# Recognition of the nitrogen regulatory protein PII by a nanobody

## The problem posed by the site

The target was the nitrogen regulatory protein PII, a small signalling protein that helps bacteria sense their nitrogen status. The site considered here sets a chemical problem, because greasy and aromatic side chains on its helices lie close to acidic residues and to the exposed edge of a strand. A binder must therefore bury nonpolar surface while still satisfying charged and polar groups.

The binder was a nanobody, a single antibody domain that usually contacts its target through three loops, CDR1, CDR2 and CDR3. Structures and outcomes alike were computed, not measured; the effects described are likely, but they remain unverified predictions from a structural model.

Target sequence: MKLVKAVIRPEKLYDVMKALEKDGFKGITVMDVVGRGKEGGIQVGDKSYDELAKTLIMIAVEDKQVGKVVEIITKYANTGMFGDGKVFVCQLDEVWTIRTKKKELGVA

Starting nanobody sequence: QVQLQESGGGLVQAGGSLRLSCAVSGIISSINFAYWYRQAPGKQRELVAIILRSGRRIYADSAKGRFTISRDNTKNTVYLQMDNLKPEDTAVYYCNALVRNRFYWGQGTQVTVSS

Predicted complex (target, then binder):
Amino acid sequence: MKLVKAVIRPEKLYDVMKALEKDGFKGITVMDVVGRGKEGGIQVGDKSYDELAKTLIMIAVEDKQVGKVVEIITKYANTGMFGDGKVFVCQLDEVWTIRTKKKELGVA
Amino acid sequence: QVQLQESGGGLVQAGGSLRLSCAVSGIISSINFAYWYRQAPGKQRELVAIILRSGRRIYADSAKGRFTISRDNTKNTVYLQMDNLKPEDTAVYYCNALVRNRFYWGQGTQVTVSS
Repeated sequence: MKLVKAVIRPEKLYDVMKALEKDGFKGITVMDVVGRGKEGGIQVGDKSYDELAKTLIMIAVEDKQVGKVVEIITKYANTGMFGDGKVFVCQLDEVWTIRTKKKELGVA
Repeated sequence: QVQLQESGGGLVQAGGSLRLSCAVSGIISSINFAYWYRQAPGKQRELVAIILRSGRRIYADSAKGRFTISRDNTKNTVYLQMDNLKPEDTAVYYCNALVRNRFYWGQGTQVTVSS
């Protein structure tokens, strides 16, 4: 299993989630985050960091599904400009379901 | 069941103001993200404003300086204050919200700005 973490523009979240759900990817976790890229951040007149605001998506997938998930996220989150974000593919050793107190078998 | 109901649309003269409301019912958790979109006849739906869970606000260029998104968590209601309205702002306005990791849409409310 892999854990896919994607940092994307907040305005792209709906299109990305819709596309993931259409292809049967469920169990998506979404977080409101603040990112500082290699550009060193952006200042506006009222000192807002609105352009630094990003959305983090997390989804656990089987290894063979990673390519499809990354394809969907990059397709629907892309603008072609700096600040589009990144997709991180992480090894996922274990998943435990809190309600059942059981380790998932890693089959999908 | 989560339901979104927009209100506050109508006919207004150019230069006027309207406040749209999006009441979210049937929730047992907070609204994470809320969006206002609009769609004029024959055009693609476009983003107007976002309010993030943190309270940060993001505006499309067409709305910046004239529109203000806000939220009242005690009433589970999202607002769009629209000032200095122009005929180009005529559209159906849709509320869209992320609740428990699912997006929900309202039915839309018509805003018509006459010259």

Residues are numbered sequentially along each chain, not by an antibody scheme. The starting design had no reliably predicted placement on the target, so its contacts could not be assigned. It served as the first reference, and each design below was compared with the best one so far.

## 1. L98→I

The first design changed one CDR3 residue of the binder, replacing leucine with its branched isomer, isoleucine. No contact could be assigned to L98 beforehand. As far as binding the target goes, L98→I was predicted to be detrimental, and the reference was kept. The new design also lacked a trustworthy placement, so the contacts offered no explanation. The two side chains differ in shape rather than in polarity.

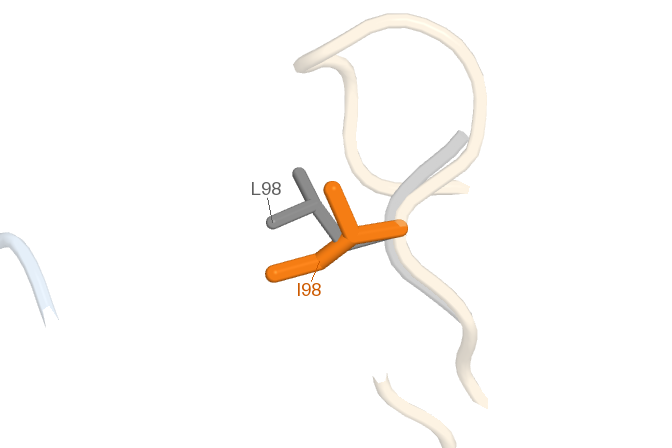
The L98→I replacement, with the old binder laid onto the new pose; here and in later close-ups the old side chain is gray, the new one orange and target residues blue, though none is near enough to be drawn here. The close-ups each come from a single predicted structure, whose polar contacts are dashed; some don't hold up in repeat predictions, and the text doesn't count them.

## 2. R56→E, N96→Y and F103→L

Three replacements were made together: R56→E in CDR2 reversed a charge, while N96→Y and F103→L in CDR3 added one aromatic ring and removed another. None of the old residues had an assignable contact. The R56→E, N96→Y, F103→L variant was predicted to bind the target worse, and the reference stayed as it was. The interface remained unresolved, so the loss could not be traced to any one of the three.

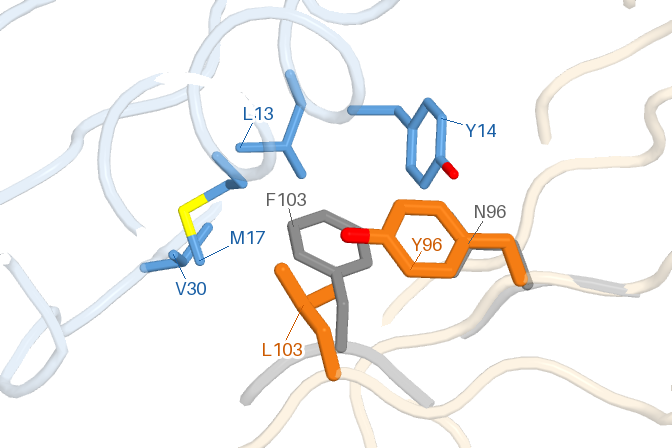
The F103→L and N96→Y replacements, with the old binder laid onto the new pose and the target's L13, Y14, M17 and V30 drawn.

## 3. F33→Y

In CDR1, F33 was replaced by tyrosine, which keeps the aromatic ring and adds a hydroxyl. The contacts of F33 were unknown. The F33→Y variant's predicted binding to the target outperformed that of the reference, and Y33 was carried forward. The model now gave a confident interface, in which Y33 packed against the target's P10, L13, D32 and T55 and hydrogen-bonded to D32 and T55. The added hydroxyl probably helped by giving the ring a polar partner at this mixed surface.

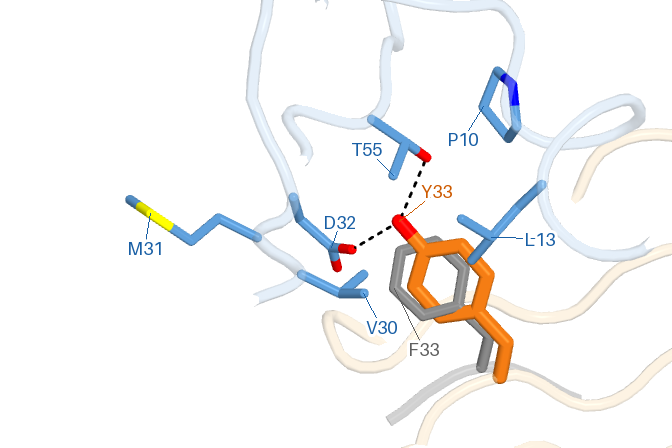
The F33→Y replacement, with the target's P10, L13, V30, M31, D32 and T55 drawn.

## 4. Y33→E and L52→Y

The next design replaced the new Y33 with glutamate and, in CDR2, L52 with tyrosine. In the reference, Y33 made the packing and hydrogen bonds just described, and L52 packed against the target's P10. As far as binding the target goes, the pair was predicted to be strongly detrimental, and the reference was retained. No dependable interface remained. A negative charge near the target's D32 would be expected to be unfavorable, but the separate contribution of L52→Y is unknown.

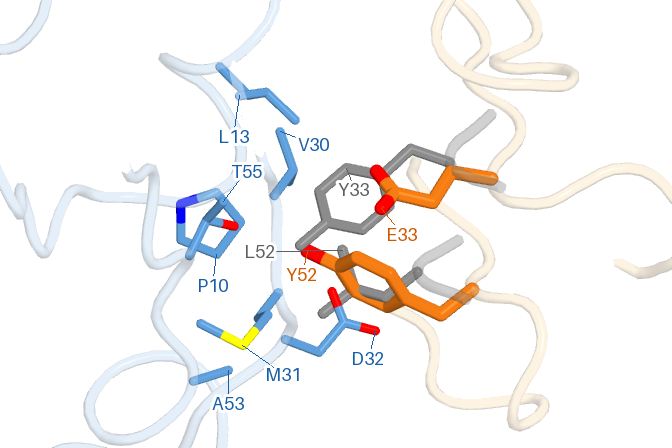
The Y33→E and L52→Y replacements, with the target's P10, L13, V30, M31, D32, A53 and T55 drawn.

## 5. Y33→W

Here Y33 alone was replaced, by tryptophan. The reference tyrosine packed on the target's P10, L13, D32 and T55, with hydrogen bonds to the last two. The Y33→W variant was predicted to bind the target worse, so Y33 was kept. The placement again became uncertain, and no contacts could be assigned to W33. Tryptophan is aromatic but larger, and it lacks the tyrosine hydroxyl; either difference may account for the loss.

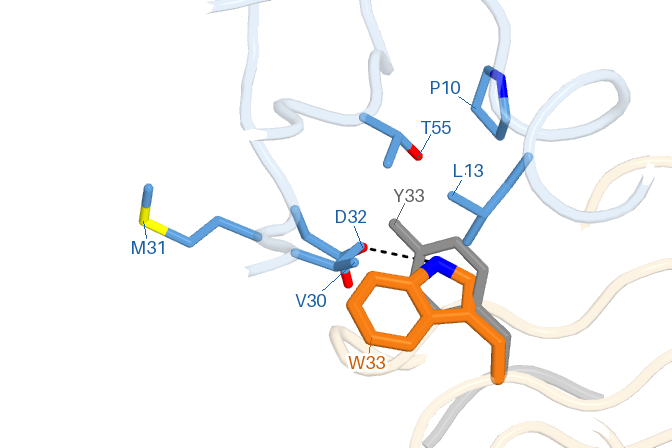
The Y33→W replacement, with the target's P10, L13, V30, M31, D32 and T55 drawn.

## 6. Y33→A, L52→I and L98→F

This design combined a truncation in CDR1, Y33→A, with L52→I in CDR2 and L98→F in CDR3. Y33 held its contacts with P10, L13, D32 and T55 of the target, L52 packed on P10, and L98 only grazed L13, M17 and V30. The triple variant's predicted binding to the target underperformed that of the reference, which was left unchanged. The interface could no longer be placed with confidence. Alanine has neither ring nor hydroxyl, which plausibly contributed, but the three effects cannot be separated.

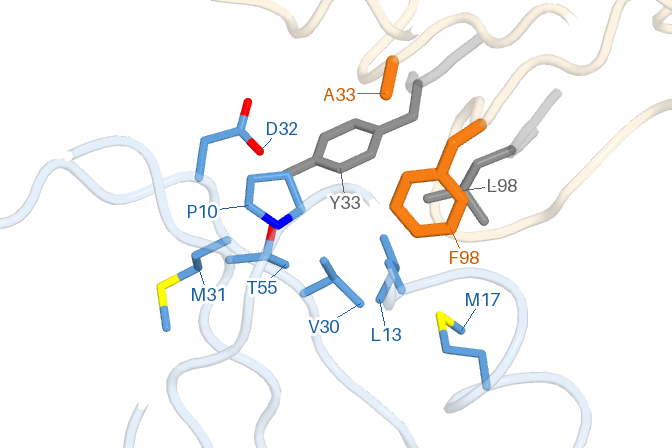
The Y33→A and L98→F replacements, with the target's P10, L13, M17, V30, M31, D32 and T55 drawn.

## 7. L52→M

In CDR2, L52, which packed on the target's P10, was replaced by methionine. As far as binding the target goes, L52→M was predicted to be beneficial, and M52 entered the reference. The new side chain packed on D32 and A53 as well as P10, while the neighboring binder residue S54 gained packing and a hydrogen bond to D32. Methionine's longer, flexible nonpolar chain probably allowed the broader contact.

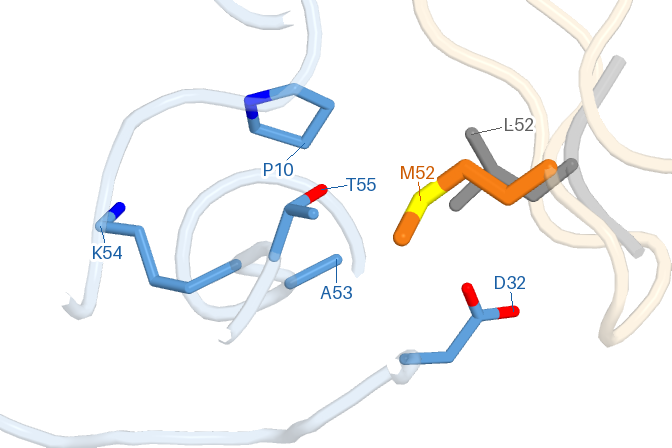
The L52→M replacement, with the target's P10, D32, A53, K54 and T55 drawn.

## 8. R53→S

R53, also in CDR2, was replaced by serine. The arginine's recorded contact was a hydrogen bond from its backbone to the target's D32, which did not depend on its side chain. The R53→S variant was predicted to bind the target about as well, and R53 was retained. The backbone bond persisted, the serine side chain added another to D32, and the binder's Y33 gained packing on V30. These additions brought no clear predicted gain, and the contacts do not show why.

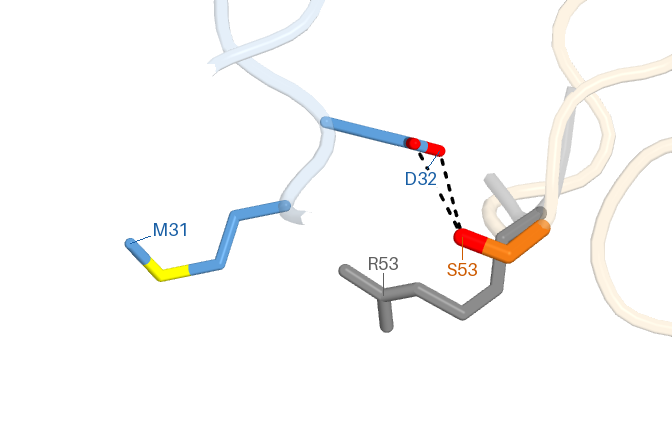
The R53→S replacement, with the target's M31 and D32 drawn.

## 9. M52→H and F103→I

Two nonpolar contacts were altered together: M52→H in CDR2 and F103→I in CDR3. M52 packed on the target's P10, D32 and A53, and F103 packed on L13, Y14 and M17. The double variant's predicted binding to the target fell far below that of the reference, which was kept. Neither new residue had a reliable contact. The more polar histidine and the loss of the phenylalanine ring may both have weakened nonpolar packing, but this design does not separate them.

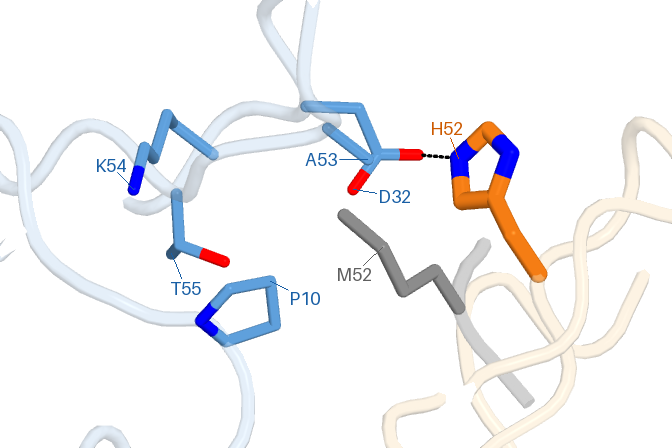
The M52→H replacement, with the target's P10, D32, A53, K54 and T55 drawn.

## 10. R56→V, I58→K and N101→M

Three replacements were combined: R56→V and I58→K in CDR2, and N101→M in CDR3. R56 lay at the margin of V33, V34, Y49 and A53 of the target, I58 packed on P10, and the N101 side chain hydrogen-bonded to the backbone of I28. As far as binding the target goes, the trio was predicted to be beneficial, and all three were carried forward. K58 still packed on P10, added D50, formed a salt bridge with E11 and hydrogen-bonded to the backbone of D50. M101 packed on V30, whereas V56 only brushed A53. Lysine's charge suits the acidic E11, a likely but unisolated source of the gain.

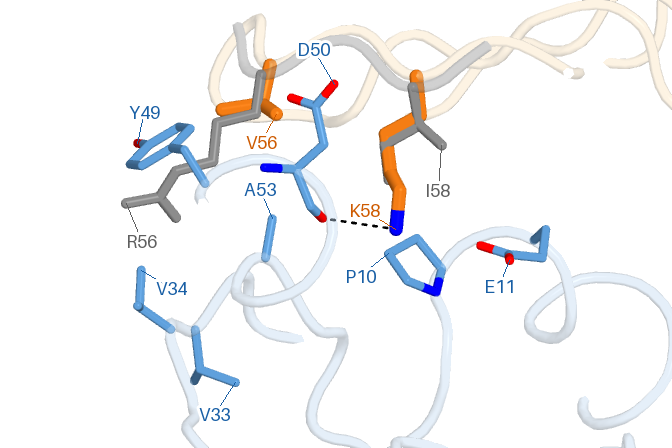
The I58→K and R56→V replacements, with the target's P10, E11, V33, V34, Y49, D50 and A53 drawn.

## 11. A34→G and R53→Y

This design paired A34→G in CDR1 with R53→Y in CDR2. A34 had no steady contact with the target, and R53 used its backbone to hydrogen-bond to D32. The A34→G, R53→Y variant was predicted to bind the target better, and both residues joined the reference. Yet G34 still made no steady contact, and Y53 kept the same backbone bond. The listed contacts therefore do not explain the improvement, nor do they show which replacement supplied it.

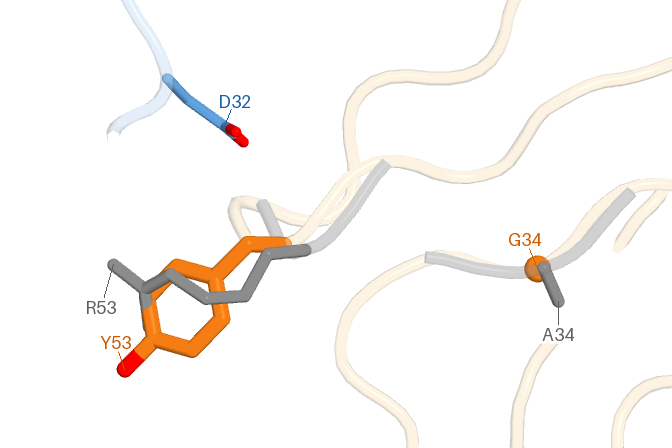
The R53→Y and A34→G replacements, with the target's D32 drawn.

## 12. M52→N

M52, packed on the target's P10, D32 and A53, was replaced by asparagine. The M52→N variant's predicted binding to the target fell far short of the reference's, and M52 was retained. N52 still packed on D32 but lost P10 and A53. A shorter, polar side chain is probably a poor substitute for methionine's nonpolar packing.

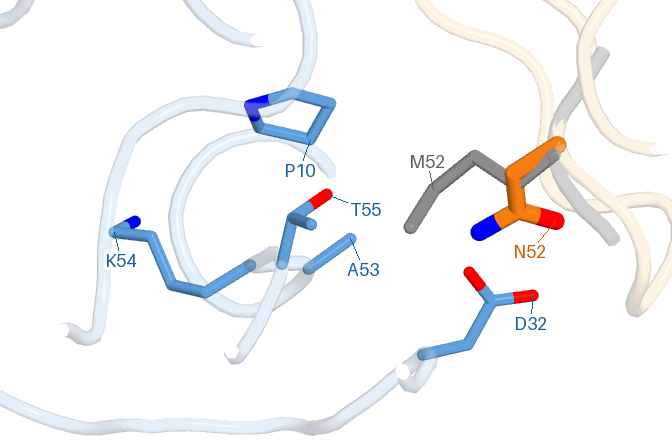
The M52→N replacement, with the target's P10, D32, A53, K54 and T55 drawn.

## 13. Y53→H, S54→R and K58→M

Three CDR2 residues were replaced together. Y53 hydrogen-bonded to the target's D32 through its backbone; S54 did so through both backbone and side chain, and also packed there. K58 formed a salt bridge with E11 and hydrogen-bonded to the backbone of D50 and A53. As far as binding the target goes, the trio was predicted to be detrimental, and the reference stood. H53 and R54 kept their backbone bonds, and R54 kept its packing, but the side-chain bond from position 54 disappeared. M58 packed on P10 without the salt bridge. Losing lysine's charge may have contributed, though the effects were not isolated.

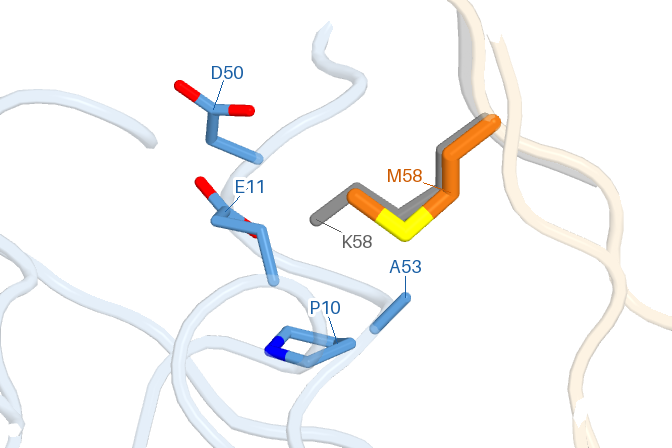
The K58→M replacement, with the target's P10, E11, D50 and A53 drawn.

## 14. F103→V

In CDR3, F103, which packed on the target's L13, Y14 and M17, was replaced by valine. The F103→V variant was predicted to bind the target far worse, so F103 was kept. V103 packed only on Y14, and the binder's L98 lost its packing on M17. Valine is nonpolar too, but it is smaller and has no ring, so it probably filled this surface poorly.

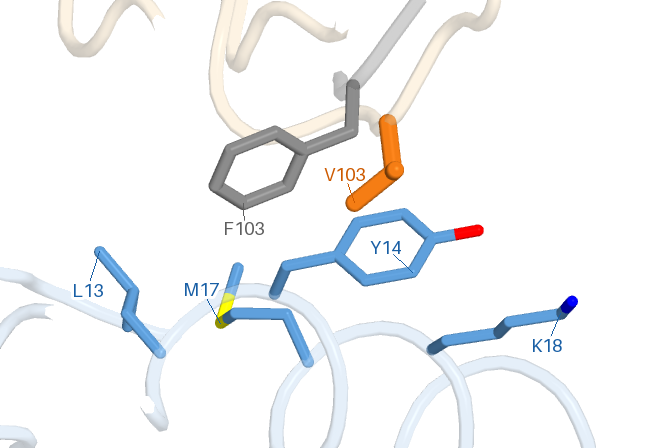
The F103→V replacement, with the target's L13, Y14, M17 and K18 drawn.

## 15. M52→H

Histidine was placed at position 52 again, this time alone. M52 packed on P10, D32 and A53 of the target. The M52→H variant's predicted binding to the target was far weaker than the reference's, and the methionine stayed. No confident contact could be assigned to H52. Histidine's greater polarity probably suits this packing role less well, and here the loss belongs to this replacement alone.

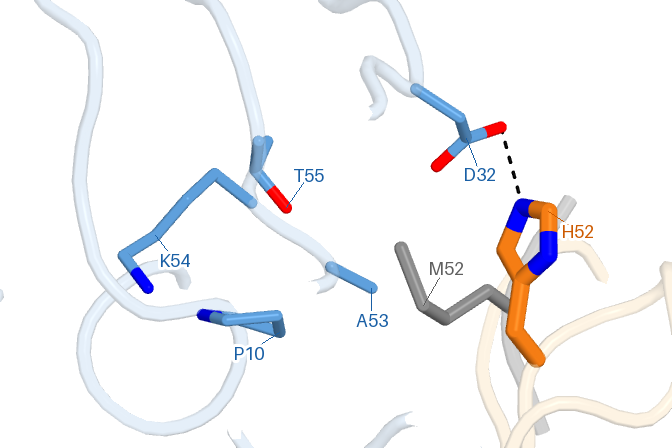
The M52→H replacement, with the target's P10, D32, A53, K54 and T55 drawn.

## 16. R102→Y

R102 in CDR3, which had no steady contact with the target, was replaced by tyrosine. As far as binding the target goes, R102→Y was predicted to be neutral, and R102 was retained. Y102 packed on the target's E21, and the binder's K64 formed a salt bridge with E51. Why these added contacts brought no clear gain is not evident from the structure.

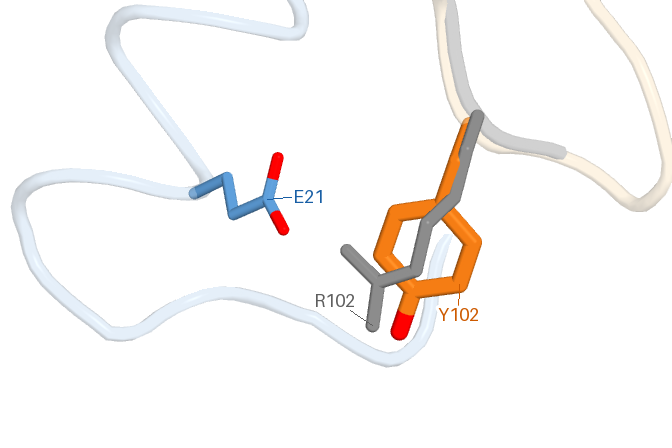
The R102→Y replacement, with the target's E21 drawn.

## The resulting design

The overall best was the design reached with A34→G and R53→Y, which also carried F33→Y, L52→M, R56→V, I58→K and N101→M. It was predicted to bind far better than the starting nanobody, through a confidently modelled interface.

Final nanobody sequence: QVQLQESGGGLVQAGGSLRLSCAVSGIISSINYGYWYRQAPGKQRELVAIIMYSGVRKYADSAKGRFTISRDNTKNTVYLQMDNLKPEDTAVYYCNALVRMRFYWGQGTQVTVSS

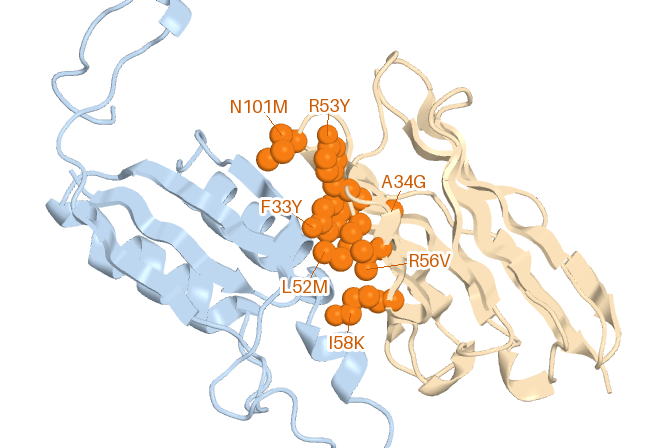
The whole final complex, with the target in pale blue, the binder in pale orange and the side chains that differ from the start as orange spheres.

## What this target wants from a binder

The predictions favor tyrosine at position 33, where an aromatic ring meets the target's L13 and a hydrogen bond reaches D32 and T55. Phenylalanine and tryptophan each fared worse in direct comparisons; glutamate and alanine also lost, but in combinations.

Position 52 favors a flexible, nonpolar side chain against P10, D32 and A53. Methionine surpassed leucine, while asparagine and histidine alone were each far worse. Position 103 favors phenylalanine against L13, Y14 and M17; valine alone was far worse, and leucine and isoleucine appeared only in losing combinations. At position 98, leucine is the safer choice, although isoleucine was tested before the interface was resolved and phenylalanine only alongside other changes.

A positive charge at position 58 suits E11: lysine arrived in a winning group and left in a losing one, but was never tested alone. M101, packed on V30, has only grouped support. Serine at position 54 offers a compact polar contact to D32, and its replacement by arginine was likewise not isolated. Position 53 seems more tolerant, since its backbone bond to D32 survived every replacement; the benefit of tyrosine there cannot be separated from that of G34. Position 102 showed no clear preference between arginine and tyrosine.

The predictions therefore favor keeping nonpolar bulk at 52 and 103, the tyrosine at 33 and a positive charge at 58. They advise against polar substitutes at 52, a smaller side chain at 103 and, more tentatively, a negative charge at 33. Extra contacts alone are not a dependable guide, since the additions seen with S53 and Y102 brought no clear predicted advantage.